Researcher: The binder covers a mostly helical face of a response regulator from Nitrososphaerota, where acidic side chains run beside a hydrophobic patch and a loop.

The target sequence is: MATANKIRVLIIDDNEDVTEAVSDYIESIGDSCTSVNDGKQGLEVIKKEGHNYDAIILDLAMPDFSGYQVLESLKNQGLIEPNNIIIFTASSILDKDVQELMLIGIKTILPKPLSLEHLDETINRFRH

The starting minibinder is: MKEKVLKRLKRLANVFNEDPFEEAIEVLEEGEFTEEELFEKMKEKGLEEFIPLFKYIIKKAKQ

Structure prediction before any mutation:
Amino acid sequence: MATANKIRVLIIDDNEDVTEAVSDYIESIGDSCTSVNDGKQGLEVIKKEGHNYDAIILDLAMPDFSGYQVLESLKNQGLIEPNNIIIFTASSILDKDVQELMLIGIKTILPKPLSLEHLDETINRFRH
Amino acid sequence: MKEKVLKRLKRLANVFNEDPFEEAIEVLEEGEFTEEELFEKMKEKGLEEFIPLFKYIIKKAKQ
């Protein structure tokens, strides 16, 4: 589909199986997905190139440099709200933590394991 | 080629909690199908909506 309605997704998750599976699906429906498997590298990509993506999917539980650390750095630089950040997290997140994430500008939280329906719904919210 | 396709599909099944992926993987594991036979079998099982994804995965496996 060669229209201006192609969604550009960045996914940041240390699990290569996750990033490859999400990328395969997104590209199969005609959209674009770039993957990063390191939290610190993901932060740098958001800071440098975040404007190139319609949606940024961020895992919280990454080793060495967690998604929480990515969010803290982005919050301190005012970069949460300019970027459409979607949290991809294990189902054990507390309701209190969900509300705090929403207050800092997080648009959506997707539970693991992922549902294709929820992923589609989330991505389509950014489709014009 | 079948092994590369199965590897990618199993990755999808592990990441996404969808019964249709598991059913489609079982179809591919059960026999030696051409692409056309695979897609016809998928239609018989009500898995038509996943055919575009399978075509994409097969295309990627050839690269």

How do they meet?

Modeller: The binder's first helix sets Arg8 and Arg11 against target Asp24 and Glu20. Phe16, in the following loop, sits in the hydrophobic patch, while the fourth helix covers the target from Asp24 to Ser28. All structures and binding effects here are computed, not measured.

Researcher: In the first trial, is binding preserved, improved or reduced by the binder replacement Tyr56→Gln?

Modeller: Preserved, in the prediction. The fourth-helix tyrosine lies against target Asp24, Glu27 and Ser28 and hydrogen-bonds to Glu27. Glutamine keeps all but the Asp24 contact, and binder Lys60 gains salt bridges to target Asp24 and Glu27, perhaps compensating. The starting design remains the current lead.

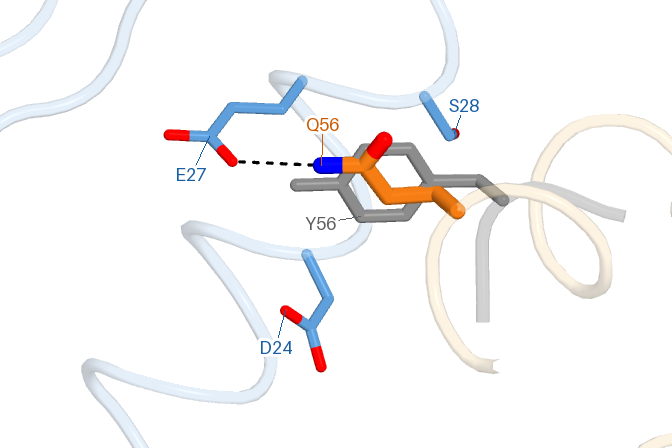
Tyr56→Gln beside target Asp24, Glu27 and Ser28, with the old side chain gray, the new one orange and target residues blue. In every panel, a dashed line is a polar contact in that particular model; the text follows the consensus of the predictions, so the two can differ.

Researcher: What is the expected effect of Arg11→Trp?

Modeller: It is expected to diminish binding greatly. Arginine rests against target Asp17 and Glu20, forming a salt bridge with the latter. The tryptophan variant cannot be placed reliably, so I can only infer that a bulky, neutral ring suits this acidic spot poorly.

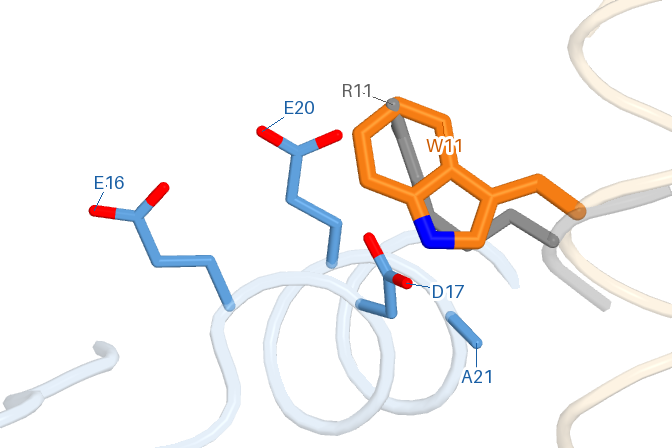
Arg11→Trp near target Asp17, Glu20 and Ala21.

Researcher: What's the likely effect of Glu18→Met, in the binder's loop?

Modeller: Likely no real change. A hydrogen bond to the backbone of target Leu116 gives way to packing against that residue, apparently an even trade.

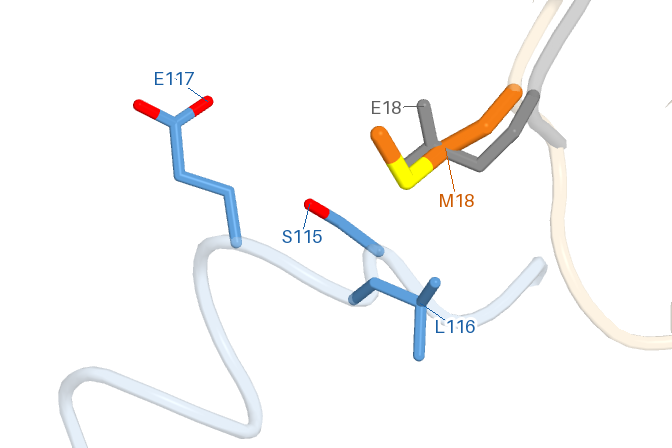
Glu18→Met near target Ser115, Leu116 and Glu117.

Researcher: Would Arg8→Ile with Tyr56→His be preferred over the current lead?

Modeller: No, neither design is predicted to bind better. Isoleucine loses the salt bridge to target Asp24 and only grazes it. Histidine keeps tyrosine's packing without the hydrogen bond to target Glu27. Binder Lys60 now pairs with Asp24, which may offset the losses.

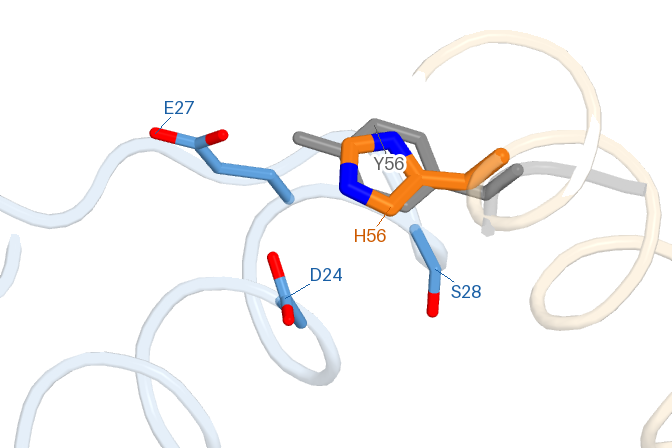
Tyr56→His near target Asp24, Glu27 and Ser28.

Researcher: How does binding fare with Glu18→Asp and Ala24→Gly together?

Modeller: It is predicted to improve, and both carry forward. The shorter aspartate keeps the hydrogen bond to target Leu116's backbone and also nestles against that residue. Binder position 24, in the second helix, has no lasting target contact before or after. Neither replacement can take the credit alone.

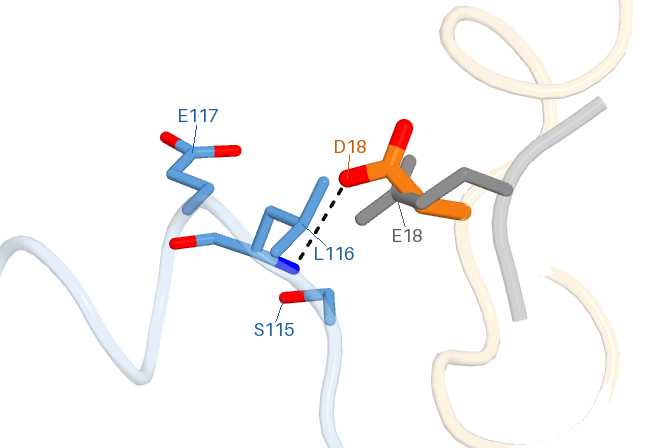
Glu18→Asp near target Ser115, Leu116 and Glu117.

Researcher: What should I expect from Phe50→Ala, in the fourth helix?

Modeller: Weaker predicted binding. The ring only brushes target Leu116, and alanine makes no consistent contact, though binder Leu53 gains one with target Asp24. So light a contact hardly explains the loss; the ring may also support the binder's own packing.

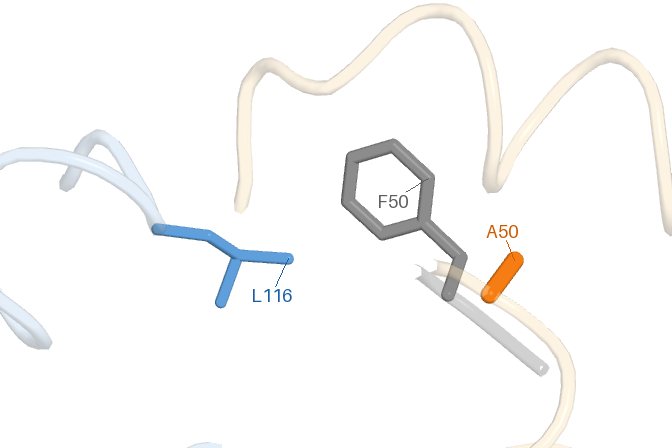
Phe50→Ala near target Leu116.

Researcher: What is Val15→Lys likely to do?

Modeller: Likely a large loss in binding. This first-helix valine fits against target Asp17, Val18 and Ala21. No dependable bound arrangement emerges with lysine. Plausibly, a long, charged side chain cannot fit this compact, largely nonpolar site, despite the nearby acid.

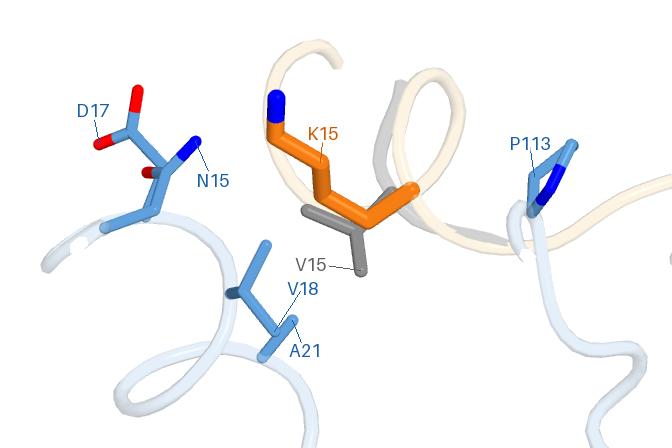
Val15→Lys near target Asp17, Val18 and Ala21.

Researcher: Would Leu12→His be preferred for engaging the target?

Modeller: Yes, it is predicted to bind better and becomes the current lead. Leucine touches target Ala21; histidine keeps that contact and adds packing and a hydrogen bond with target Asp24. A polar ring seems suited to this border between nonpolar and acidic surface. Binder Leu53 replaces Ile57 against Asp24, and binder Phe16 loses target Leu119.

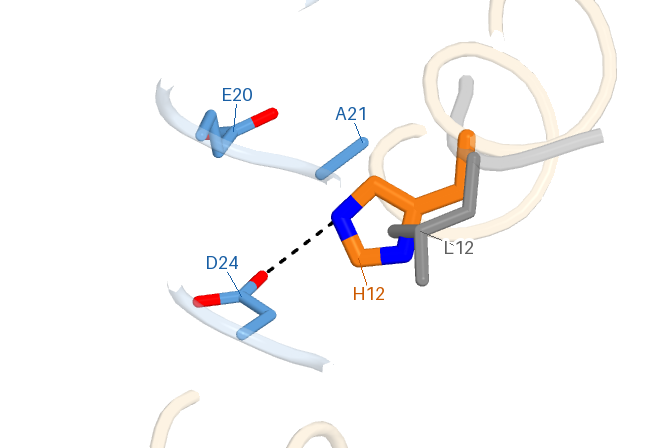
Leu12→His near target Glu20, Ala21 and Asp24.

Researcher: Does His12→Tyr then preserve, improve or reduce binding?

Modeller: It sharply reduces predicted binding. Yet tyrosine still touches target Ala21, hydrogen-bonds to Asp24 and even reaches Glu20, while binder Arg8 loses its packing there. The larger ring may crowd its neighbour, but the contacts don't explain so large a drop.

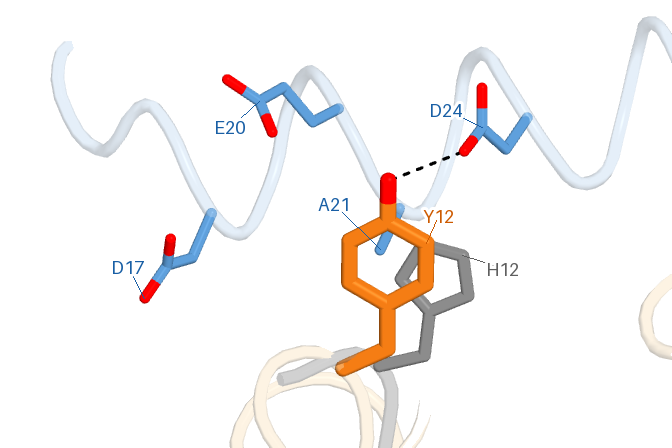
His12→Tyr near target Glu20, Ala21 and Asp24.

Researcher: What is the expected effect of Tyr56→Lys?

Modeller: It is expected to diminish binding. Lysine forms a salt bridge with target Glu27 but loses Ser28, while the binder's loop gains contacts around target Leu116. The ring's broad coverage may be worth more than a complementary charge.

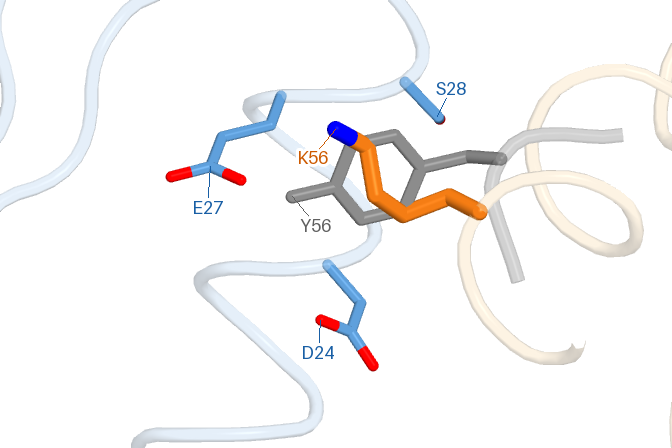
Tyr56→Lys near target Asp24, Glu27 and Ser28.

Researcher: And the likely effect of Ile57→Val, next along that helix?

Modeller: Likely a gain in binding, so valine joins the current lead. Both side chains only skim target Asp24, and binder Arg11 loses a salt bridge to target Asp17. The contacts leave this gain unexplained.

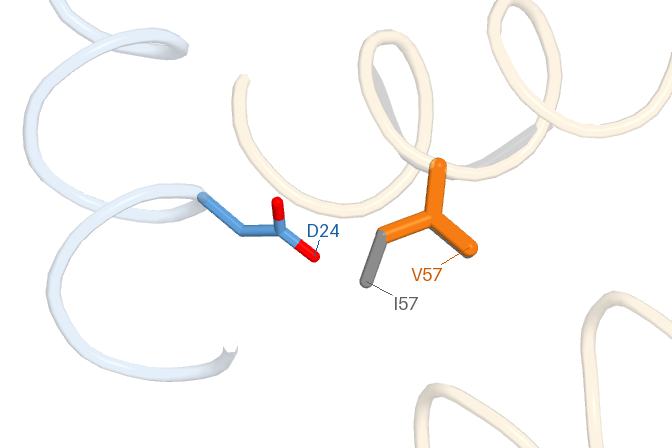
Ile57→Val near target Asp24.

Researcher: Would Asn17→Asp with Tyr56→Gln be preferred?

Modeller: No, the current lead is predicted to bind better. Binder residue 17 still meets target Pro113 and shares a backbone hydrogen bond with Leu114. Glutamine keeps tyrosine's partners and hydrogen-bonds to target Glu27. Binder Arg11 and Lys60 gain salt bridges, but Phe21 loses target Leu116. This trial alone cannot assign the loss to either replacement.

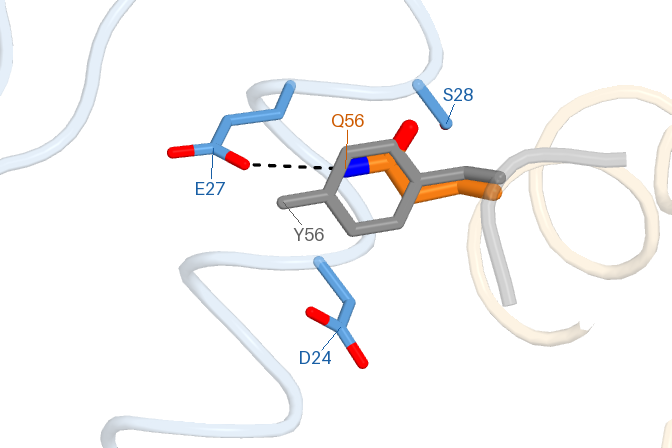
Tyr56→Gln near target Asp24, Glu27 and Ser28.

Researcher: Is binding preserved, improved or reduced following Phe16→Arg with Tyr56→Lys?

Modeller: Greatly reduced, as modelled. Phenylalanine contacts target Ala21, Leu114 and Leu116, whereas arginine keeps only Leu116. Binder Val15 and Phe21 also lose nonpolar contacts, although lysine retains tyrosine's partners and salt bridges form elsewhere. Charge in the hydrophobic patch is a plausible cause, but Tyr56→Lys is unfavorable by itself in an earlier trial and may contribute.

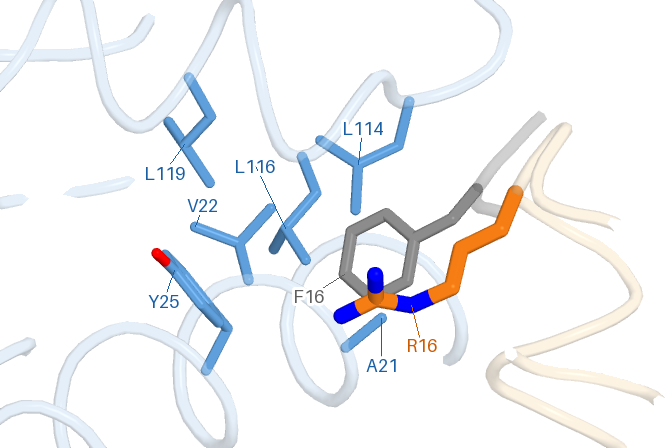
Phe16→Arg near target Ala21, Leu114 and Leu116.

Researcher: What do you expect from Asn14→Glu?

Modeller: No real effect on predicted binding. Neither side chain at this first-helix position engages the target consistently, which probably explains why the added charge is tolerated. Asparagine stays.

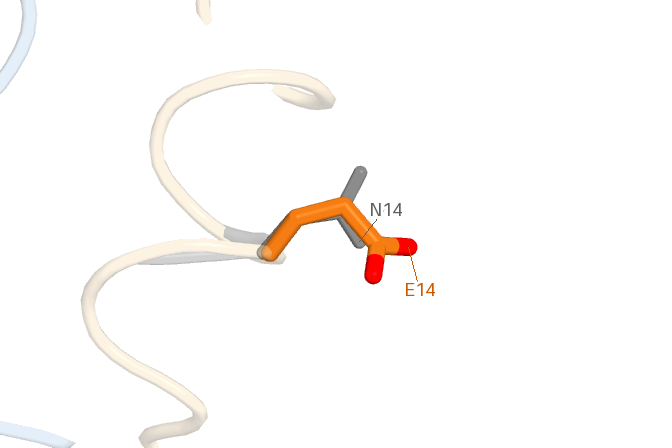
Asn14→Glu, with no target residue close enough to be drawn.

Researcher: What's the likely effect of Asn17→Asp alone?

Modeller: Likely no real change, and it is not kept. Contact with target Pro113 survives, though the backbone hydrogen bond to Leu114 goes. The earlier paired loss therefore seems to come from Tyr56→Gln or the combination, even though the starting design tolerates that glutamine.

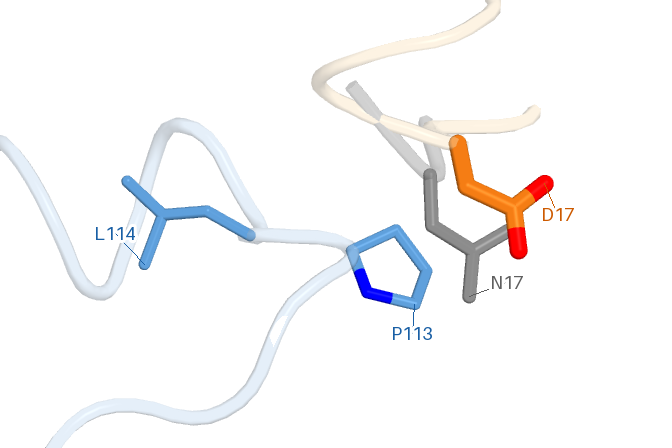
Asn17→Asp near target Pro113 and Leu114.

Researcher: Would Tyr56→Asp be preferred over the current lead?

Modeller: No, the current lead is predicted to bind far better. Aspartate keeps packing only with target Ser28 and brings negative charge close to Asp24 and Glu27. Repulsion and lost coverage probably outweigh the salt bridges gained elsewhere. Binder Pro52 also loses its contact with Ser28.

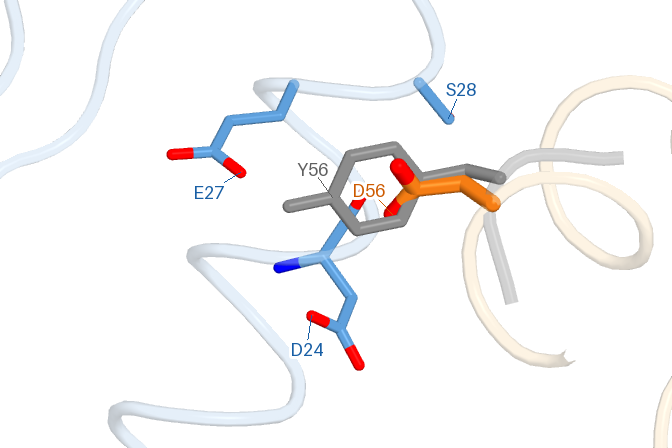
Tyr56→Asp near target Asp24, Glu27 and Ser28.

Researcher: How does binding fare with Tyr56→Asn?

Modeller: It is predicted to weaken. Asparagine touches target Ser28 and hydrogen-bonds to Asp24's backbone, but loses the ring's packing against Asp24 and Glu27. The loss is milder than with the similarly sized aspartate, consistent with an extra cost for negative charge.

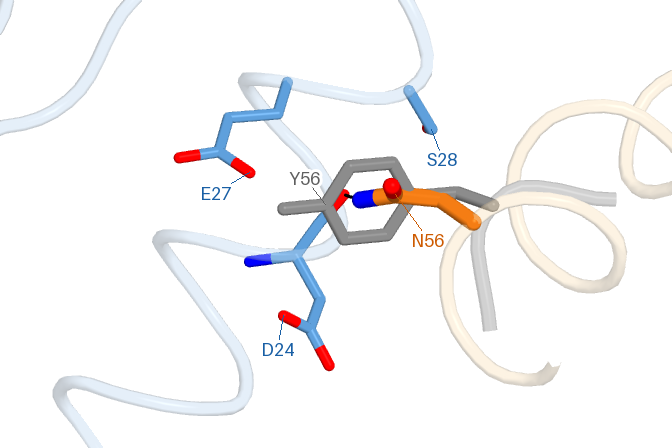
Tyr56→Asn near target Asp24, Glu27 and Ser28.

Researcher: What is the expected effect of Phe50→Ser?

Modeller: It is expected to diminish binding greatly. In the current lead, the ring rests on target Leu116. Small, polar serine loses that contact, although binder Arg11 regains its salt bridge to target Asp17. Together with the alanine trial, this suggests a need for hydrophobic bulk.

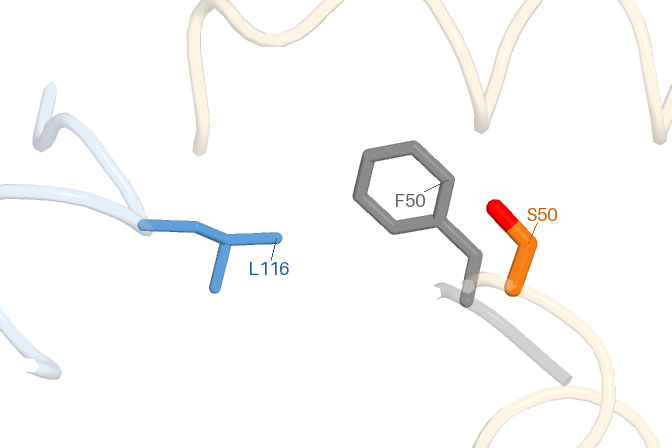
Phe50→Ser near target Leu116.

Researcher: Which design is best overall?

Modeller: The one carrying Leu12→His, Glu18→Asp, Ala24→Gly and Ile57→Val. It is predicted to bind far better than the start, with a confidently modelled interface.

Its sequence is: MKEKVLKRLKRHANVFNDDPFEEGIEVLEEGEFTEEELFEKMKEKGLEEFIPLFKYVIKKAKQ

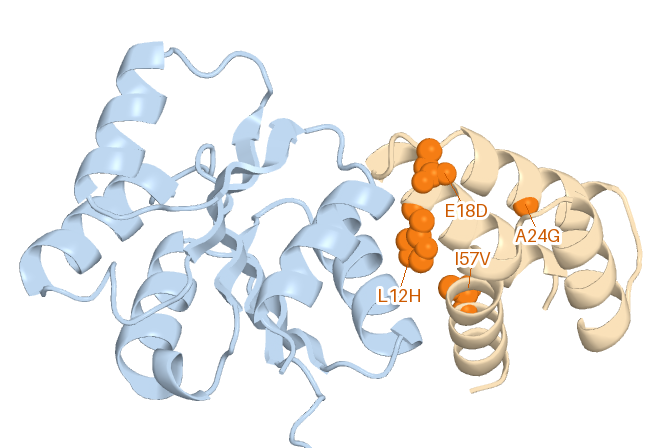
The final complex, with the target pale blue, the binder pale orange and side chains that differ from the start as orange spheres.

Researcher: What does this target want from a binder?

Modeller: The predictions favor nonpolar side chains over the hydrophobic patch: compact Val15 against target Val18 and Ala21, Phe16 against target Ala21, Leu114 and Leu116, and Phe50 on Leu116.

Along the acidic stretch, they favor binder Arg11 paired with target Glu20, His12 hydrogen-bonded to target Asp24, and Tyr56 spread across target Asp24, Glu27 and Ser28. The binder's Val57, and Asp18 together with Gly24, are also favored, for less clear reasons.

They argue against tryptophan at binder position 11, tyrosine at 12, lysine at 15, small residues at 50 and probably arginine at 16. At 56, lysine, asparagine and especially aspartate fall short of tyrosine. Although this surface is acidic, extra salt bridges do not reliably make up for lost packing in these predictions.